# Remodelling a three-helix minibinder on the papillomavirus E6 protein

## The starting design and how it sits

The target is Protein E6 from human papillomavirus, a viral protein best known, in high-risk types, for promoting the degradation of p53. All structures and binding outcomes discussed here are outputs of a structure prediction model, not laboratory measurements.

Target sequence: MAAEHPTDLKTYCRQFGLDLFDVTLRCIFCNCVLDLVELAKFHKKCLCLVWRHGVAYAGCSKCLCLSAKFEAEKHFQCSAKVDCLPYLLKTPLAEICIRCYYCLGLLDLQEKCDLAAREKPACLIRGYWRGPCRLCIDRDI

Starting design, an 84-residue minibinder: PDELLAEAIRIARPFRRRLRAGELTRGGLREFRNMVRRLLREIDRSESSSEEDKEAAKAVADFLYELIEEMLDGRLLSNYEKSR

Predicted complex (target, then binder):
């Protein structure tokens, strides 16, 4: 039987007979409908849909940034230098998932390499590694 | 609105219309792919748009490109043709 509540956007669209341009999703936080730009941003971040009472929700970029701030304040665990992560995790840097702790965007390899070269830390927050993406790196942290 | 994002939307609208109408052919998909490829190059070369504006335009362009490539790969288009 197919998954009752798919969390991957492509799987969701296929299961319900929608294409990615016809899907209507609301933000779980502010209940606003995501327009094409916001839906494309959400999809690119590879985030999961959240199900409430049989309805799937996404997250808009503004609310995701607020959520990221809240998680960092409430669920900080530790930090480690990015260049040390491959050793600590026994995993190549290209394969280590790091999200931006300001916007939750998924860091690409160049972003991860830049952080390592700058000797920047990544923070472990609620079990996931966070560091600044190229759009956010010039903020005060 | 930024010119790059506006261009991405100008590509997306007719693509969506033809997709909904069942009017996309392999030739049409290749035409849209070429338009998106040109836009992605313009995004990469732009010095006048902010990084935030380029990121928004790129998100839409990548979104279009991913769907077009999946349809050209034959898996989605084949399923679509079977259901039509």
């Amino acid at each position: 039987m197919a998954a009752e509540h798919p969390t991957d956007l492509k799987t969701y669209c296929r299961q319900f007979g929608l294409d990615l341009f016809d899907v209507t999703l609301r933000c779980i936080f502010c209940n606003c409908v995501l327009d094409l730009v916001e839906l494309a941003k959400f999809h690119k971040k590879c985030l999961c849909l959240v199900w409430r009472h049989g309805v799937a929700y996404a997250g808009c970029s503004k609310c995701l940034c607020l959520s990221a701030k809240f998680e960092a304040e409430k669920h900080f665990q530790c930090s480690a230098k990015v260049d040390c992560l491959p050793y600590l995790l026994k995993t190549p840097l290209a394969e280590i998932c790091i999200r931006c702790y300001y916007c939750l965007g998924l860091l690409d390899l160049q972003e991860k390499c830049d952080l390592a070269a700058r000797e920047k830390p990544a923070c472990l927050i609620r079990g996931y590694w966070r560091g600044p993406c190229r759009l956010c790196i010039d903020r005060d942290i | 609105p930024d010119e790059l994002l506006a261009e991405a939307i100008r590509i997306a609208r007719p693509f969506r219309r033809r997709l909904r109408a069942g009017e996309l052919t392999r030739g049409g998909l290749r035409e849209f792919r070429n338009m998106v490829r040109r836009l992605l190059r313009e995004i990469d070369r732009s010095e006048s748009s902010s990084e935030e504006d380029k990121e928004a335009a790129k998100a839409v362009a990548d979104f279009l490109y991913e769907l077009i490539e999946e349809m050209l790969d034959g898996r989605l288009l084949s399923n679509y043709e079977k259901s039509r």

The binder lays helices 1 and 3 against the target. Phe63, on helix 3, sits at the centre of a nonpolar patch formed by target residues Leu20, Phe21, Leu36, Leu39, Ala40 and His43. Binder residues Ala12, Phe15, Leu64 and Leu67 also pack on target Phe21, while Leu5 and Val60 reach target Val37. Charged pairs surround this patch: binder Arg16 and Arg20 with target Asp22, binder Glu66 and Glu70 with target Lys10, and binder Glu55 and Asp62 with target Lys44. Binder Lys58 is the exception, a positive charge close to positive Lys44. Below, "the parent" means the best design so far.

## Position 63 and the central nonpolar patch

The first mutant combines L5M, F63N and E70L, and it scores below the parent. In the parent, Phe63 fills the central patch, Leu5 packs on target Val37, and Glu70 pairs with target Lys10. The mutant has no reliably predicted placement, so its new contacts cannot be read. A likely factor is the polar Asn63 facing a nonpolar surface, though the three changes are not separated. The parent is unchanged.

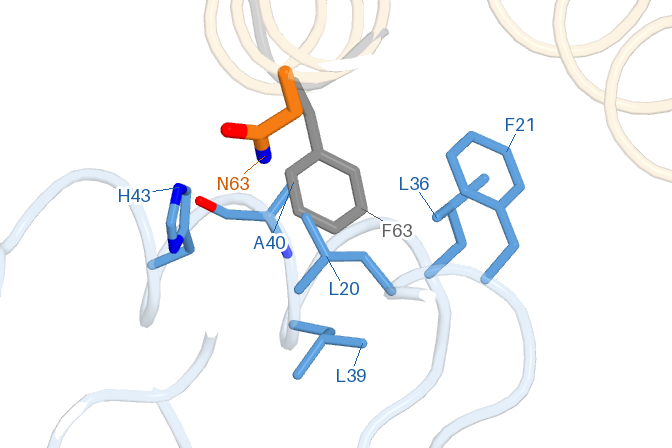
Close-up of F63N laid onto the earlier design's pose, with the old side chain gray, the new one orange and target residues Leu20, Phe21, Leu36, Leu39, Ala40 and His43 blue. Each close-up shows one of several predicted models, with close polar atoms joined by dashes; only those that persist from model to model count as bonds in the text.

A second mutant carries K58T and F63M. It outperforms the parent in silico, and both changes are carried forward. Met63 still packs on target Leu20, Phe21, Ala40 and His43, though no longer on Leu36 and Leu39; binder Val60 now reaches Leu36. Thr58 only grazes target Lys44. Removing the like charge near Lys44 probably helps, but the share owed to each change is unknown.

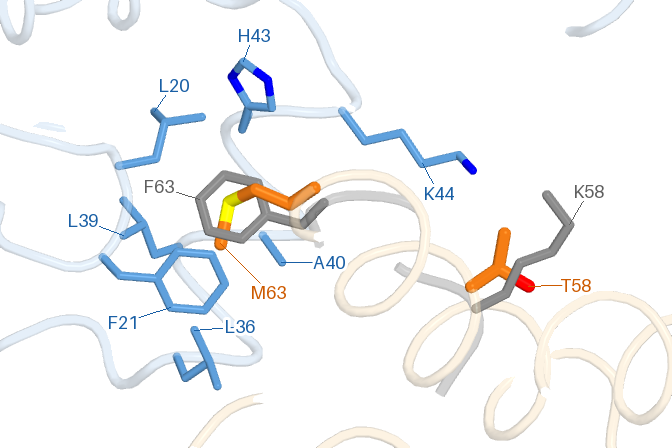
Close-up of F63M and K58T with target residues Leu20, Phe21, Leu36, Leu39, Ala40, His43 and Lys44.

## The flanks: helix 1, the start of helix 3 and the C-terminal loop

E52D and Y80W come together in one mutant, which is inferior to the parent by the score. Glu52 on helix 3 touches target Leu135 only lightly, and Tyr80 in the C-terminal loop does the same with target Asp19. Both touches disappear. Asp is shorter than Glu, which may explain the first loss, but such slight contacts hardly account for the whole result. Neither change is kept.

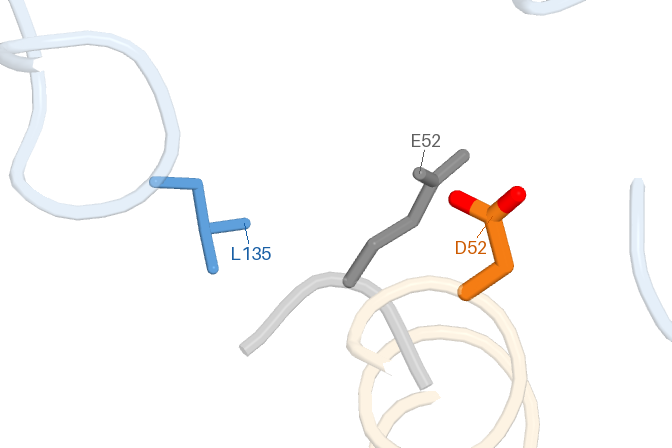
Close-up of E52D with target residue Leu135.

With L5I and A56Y, predicted affinity is much lower than the parent's. Leu5 packs on target Val37, and Ala56 lies lightly against target Val37 and Lys41. No dependable pose emerges for the mutant. The bulk of Tyr56 in a space that held only Ala is a plausible cause, with the part played by Ile5 left open. The parent stands.

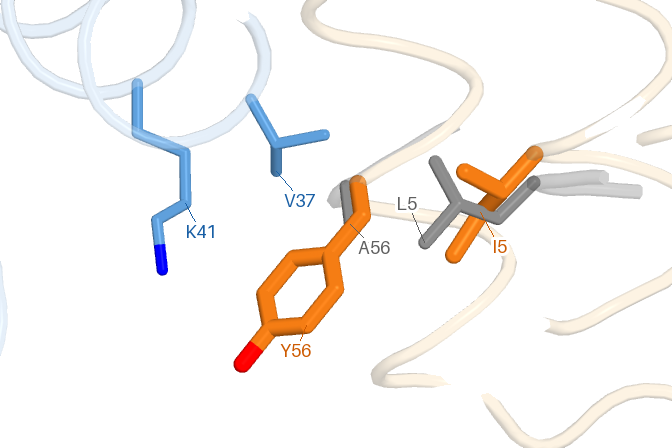
Close-up of A56Y and L5I with target residues Val37 and Lys41.

The combination L5M, R20W and A56D scores far below the parent. Arg20, on helix 1, forms a salt bridge with target Asp22 that uncharged Trp cannot make, and this may contribute to the drop. Ala56 again gives up its small side chain, and Leu5 its branched one. The model offers no trustworthy interface for the mutant, so the three effects stay entangled, and none of the changes is adopted.

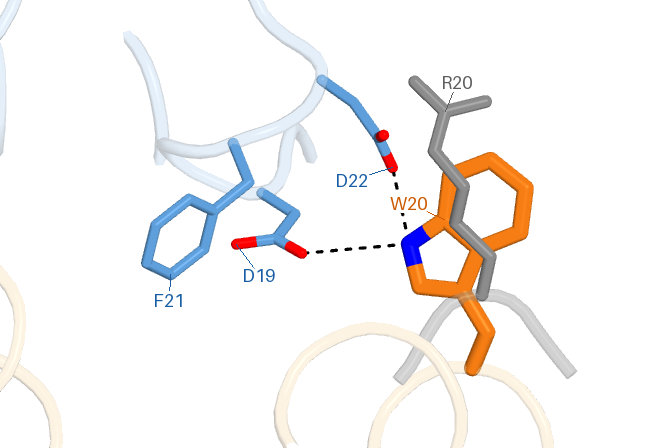
Close-up of R20W with target residues Asp19, Phe21 and Asp22.

## Both faces of target Phe21

The mutant with R16Y, L64M and E70P underperforms the parent in silico by a wide margin. In the parent, the Arg16 side chain hydrogen-bonds to the backbone of target Phe21 and packs on that residue, Leu64 packs there too, and Glu70 pairs with target Lys10. The mutant's binding mode is not predicted with confidence. Pro is a poor fit within a helix, so P70 may be the most disruptive change, but this is not isolated. The parent is retained.

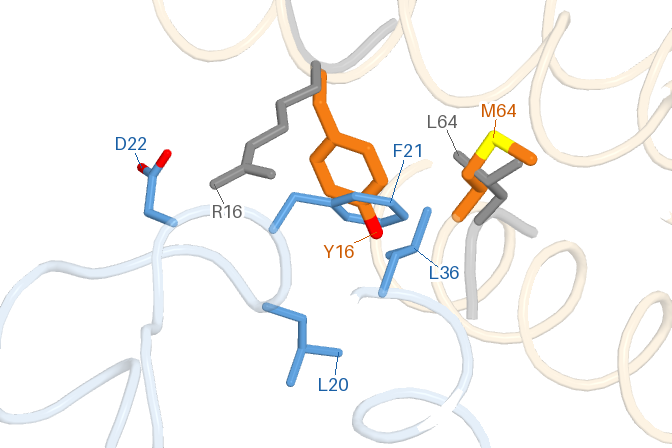
Close-up of R16Y and L64M laid onto the earlier design's pose, with target residues Leu20, Phe21, Asp22 and Leu36.

M63K and L67F together give a score far below the parent. Met63 packs on target Leu20, Phe21, Ala40 and His43, and Leu67 packs on Phe21. With no clear pose to inspect, the likeliest explanation is that Lys63 brings a positive charge to a largely nonpolar patch. Phe67 is not tested alone, so its effect remains unknown. Met63 and Leu67 stay.

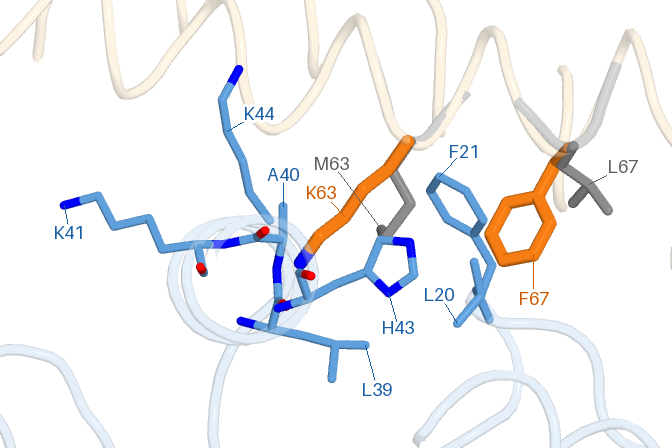
Close-up of M63K and L67F laid onto the earlier design's pose, with target residues Leu20, Phe21, Leu39, Ala40, Lys41, His43 and Lys44.

## Target Leu135 and the C-terminal loop

When E51I is paired with Y80L, the mutant scores below the parent. Here Ile51 does gain a contact: Glu51 only brushes target Leu135, whereas Ile packs on it. Leu80, by contrast, loses the light touch that Tyr80 makes with target Asp19. The contacts do not explain why the total falls, and the parent carries on.

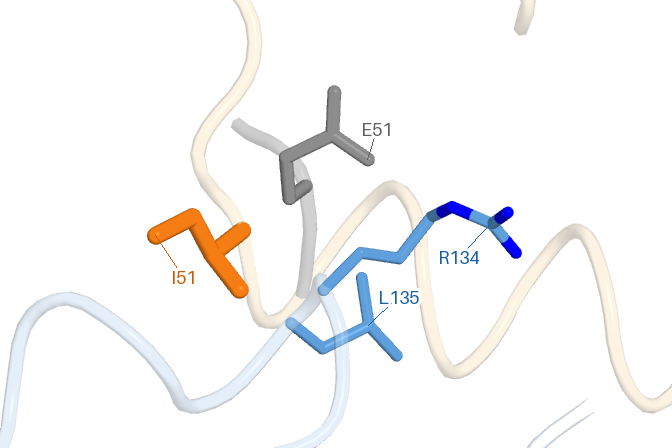
Close-up of E51I with target residues Arg134 and Leu135.

L5D and Y80F produce a mutant whose predicted affinity is far lower than the parent's. Leu5 packs on target Val37, a nonpolar partner, so the charge of Asp5 is the more probable problem. Phe80 differs from Tyr only by a lost hydroxyl. No firm interface is predicted, and neither change is carried forward.

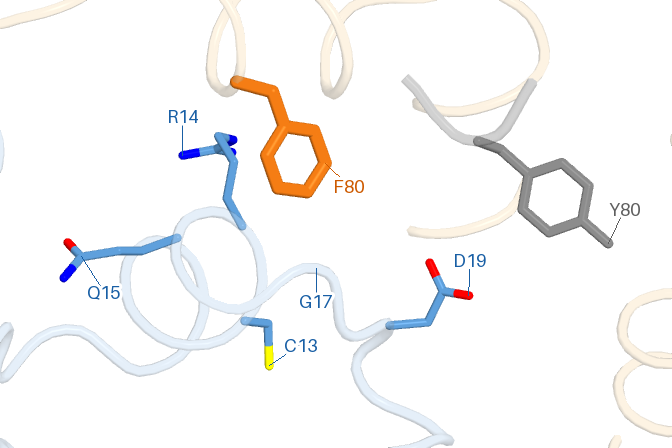
Close-up of Y80F laid onto the earlier design's pose, with target residues Cys13, Arg14, Gln15, Gly17 and Asp19.

## Charge and space along helix 3

M63R and E66K leave the mutant far inferior to the parent by the score. Glu66 forms a salt bridge with target Lys10 and a hydrogen bond to target His43; Lys66 would instead set a positive charge against Lys10. That repulsion is a reasonable inference, but Arg63 also replaces the nonpolar Met in the central patch, and the pose is too uncertain to apportion blame. The parent keeps both residues.

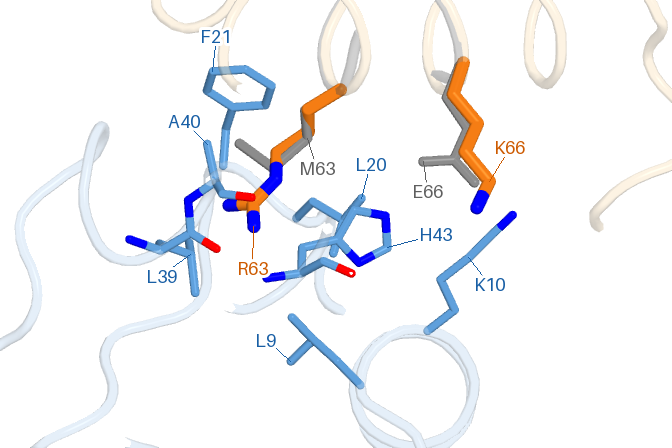
Close-up of M63R and E66K laid onto the earlier design's pose, with target residues Leu9, Lys10, Leu20, Phe21, Leu39, Ala40 and His43.

The pair L19F and A59G scores far below the parent. Leu19 on helix 1 packs on target Asp19, and Ala59 on helix 3 packs on target Ala40 and Lys41. Gly59 has no side chain to make that contact and tends to loosen helices, which may matter here. Without a settled pose, the role of Phe19 cannot be judged. Both changes are dropped.

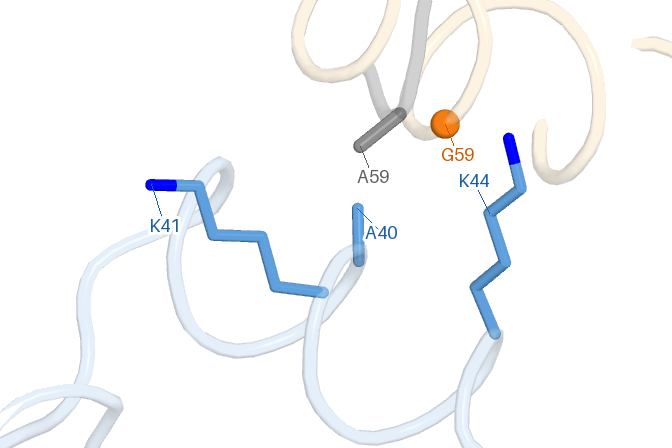
Close-up of A59G with target residues Ala40, Lys41 and Lys44.

A mutant bearing R20L and E70R falls far short of the parent in silico. The parent pairs Arg20 with target Asp22 and Glu70 with target Lys10. Leu20 cannot form the first salt bridge, and Arg70 would meet Lys10 with like charge. Loss of charge matching is therefore the natural reading, although the mutant's own contacts are not reliably predicted. The parent remains.

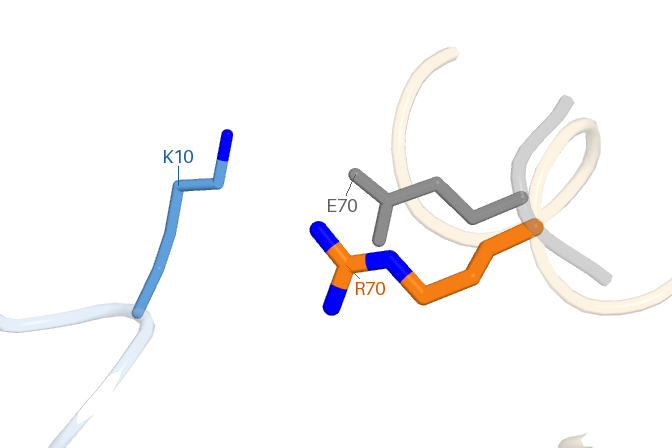
Close-up of E70R with target residue Lys10.

## Polar and nonpolar contacts at the helix interface

R16M, F32Y and E69Q together score level with the parent. Met16 packs on target Asp19 and Phe21 but gives up Arg16's hydrogen bond to the Phe21 backbone. Elsewhere, binder Arg20 loses its salt bridge with target Asp22 and Leu67 its packing on Phe21, while Ile9 gains Leu36, Ala12 gains Phe21 and Ala56 gains Val37. Added nonpolar contact may offset the polar losses. Residues 32 and 69 touch nothing on the target before or after. With no gain, the parent is kept.

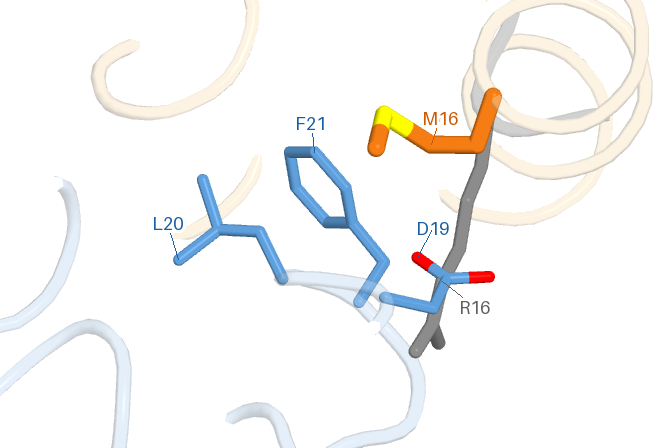
Close-up of R16M, with the old binder laid onto the new pose, and target residues Asp19, Leu20 and Phe21.

E52W with E66F yields a mutant far below the parent by the score. Phe66 can provide neither the salt bridge with target Lys10 nor the side-chain hydrogen bond to target His43 that Glu66 makes, a likely cost. Trp52 replaces a residue that only skims target Leu135. The interface cannot be modelled with confidence, and the parent is unaltered.

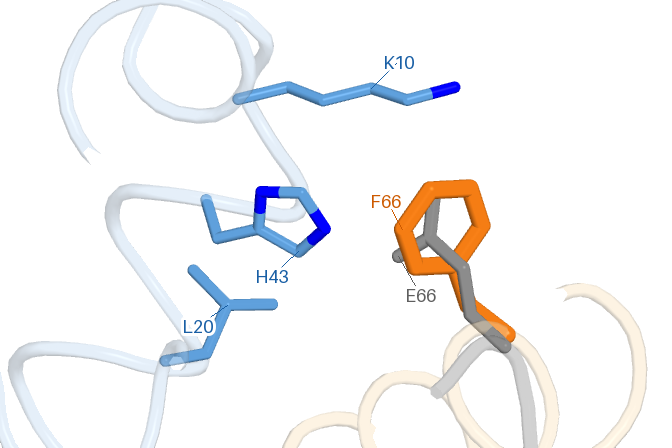
Close-up of E66F with target residues Lys10, Leu20 and His43.

For A12F and A59Y, predicted affinity is again far lower than the parent's. Ala12 makes light contact with target Phe21 and Leu36, and Ala59 packs on target Ala40 and Lys41. Each is replaced by a large aromatic residue, so crowding is the simplest inference, though no definite pose shows it and either change could dominate. Both alanines stay.

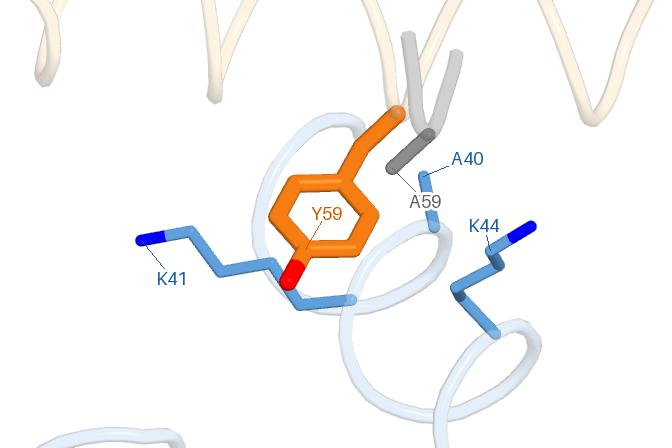
Close-up of A59Y with target residues Ala40, Lys41 and Lys44.

The mutant with A59K, V60I and Y80N is far inferior to the parent by the score. Ala59 packs on target Ala40 and Lys41, so Lys59 would place a positive charge near another, a probable penalty. Val60 packs on target Leu36 and Val37, and Ile is only slightly larger; Tyr80 merely touches Asp19. The model commits to no pose, and the changes are not retained.

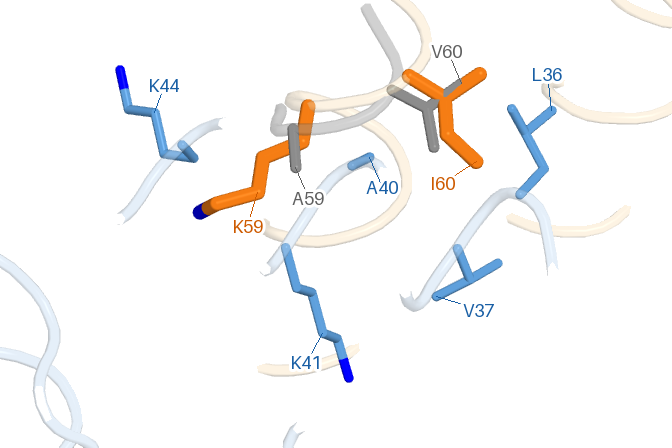
Close-up of A59K and V60I with target residues Leu36, Val37, Ala40, Lys41 and Lys44.

## Helix 1 and helix 3 around Leu20, Phe21 and Leu36

L19K and L64F together underperform the parent heavily in silico. Leu19 packs on target Asp19, which a Lys could in principle attract, so charge offers no ready explanation. Leu64 packs on target Phe21, and the larger Phe64 may not fit as well. That remains tentative, since the predicted pose is unreliable. The parent keeps both leucines.

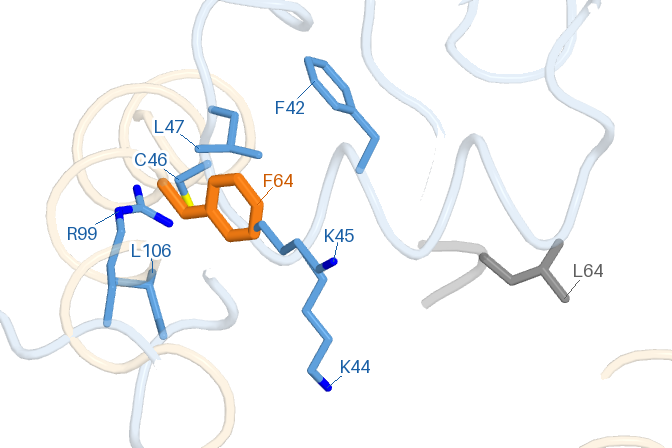
Close-up of L64F laid onto the earlier design's pose, with target residues Phe42, Lys44, Lys45, Cys46, Leu47, Arg99 and Leu106.

A12V and S83H give a mutant that is superior to the parent by the score, and both are carried forward. Ala12 only skims target Phe21 and Leu36, while Val12 packs firmly on Phe21. Binder Ala56 also gains packing on target Val37. The modest increase in nonpolar surface at position 12 probably helps. Residue 83 has no steady contact in either version, so the interface says nothing about its contribution.

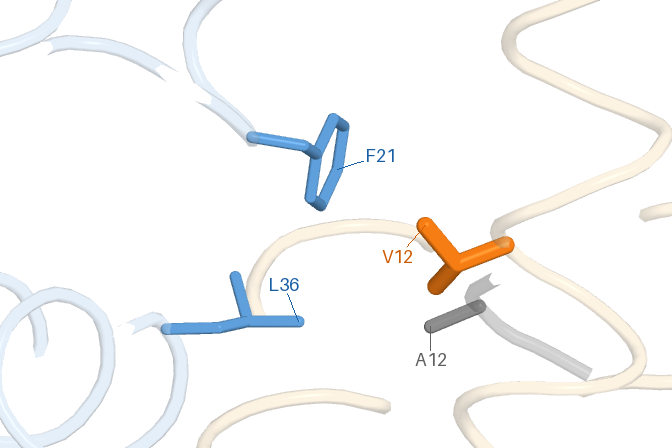
Close-up of A12V with target residues Phe21 and Leu36.

I11L, L67Y and E70D together score above the parent, and all three are adopted. Tyr67 packs on target Leu20 as well as Phe21, whereas Leu67 reaches only Phe21. Asp70 keeps the salt bridge with target Lys10 but not the packing. Ile9 and Val12 now pack on target Leu36, while Leu5 and Ala56 lose Val37 and Glu55 loses Lys41. The broader aromatic contact at 67 is a likely benefit, not an isolated one; residue 11 has no steady target contact.

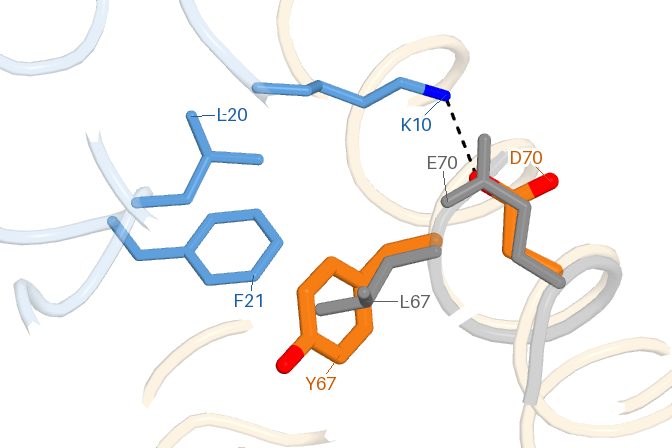
Close-up of L67Y and E70D with target residues Lys10, Leu20 and Phe21.

## The best design and what this target wants

The best design carries I11L, A12V, K58T, F63M, L67Y, E70D and S83H. It scores far above the starting design, and its interface is predicted with confidence.

Final sequence: PDELLAEAIRLVRPFRRRLRAGELTRGGLREFRNMVRRLLREIDRSESSSEEDKEAATAVADMLYEYIEDMLDGRLLSNYEKHR

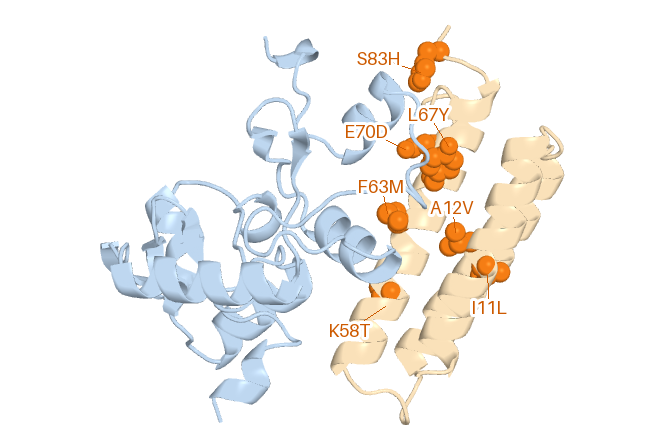
The whole final complex, with the target pale blue, the binder pale orange and the side chains that differ from the start shown as orange spheres.

The predictions favor a nonpolar centre ringed by matched charge. Position 63 carries the middle of the interface and wants an uncharged, nonpolar side chain: Met is in the best design, and every mutant with Asn, Lys or Arg there scores lower. Around it, Val12, Leu64 and Tyr67 cover target Phe21, with Val12 and Val60 also on Leu36. Position 12 appears to favor modest size, since Val appears in a gain and Phe in a large loss, each alongside other changes.

At position 59, small Ala suits the surface by target Ala40 and Lys41; mutants with Gly, Tyr or Lys all fall far behind, though never as single changes. Positions 66 and 70 call for acidic side chains facing target Lys10. Asp serves at 70 as well as Glu does in keeping that salt bridge, and Asp62 similarly answers Lys44. Positive charge beside these lysines is best avoided.

Arg16 pairs with target Asp19 and Asp22 in the best design, yet the mutant with Met16 scores level, so this charge looks useful rather than essential. The Leu5 contact with target Val37 is also dispensable, being absent from the best design, even though every mutant altered at position 5 scores lower. Changes at positions 52 and 80 bring no gain in any combination, for reasons their faint contacts leave unclear.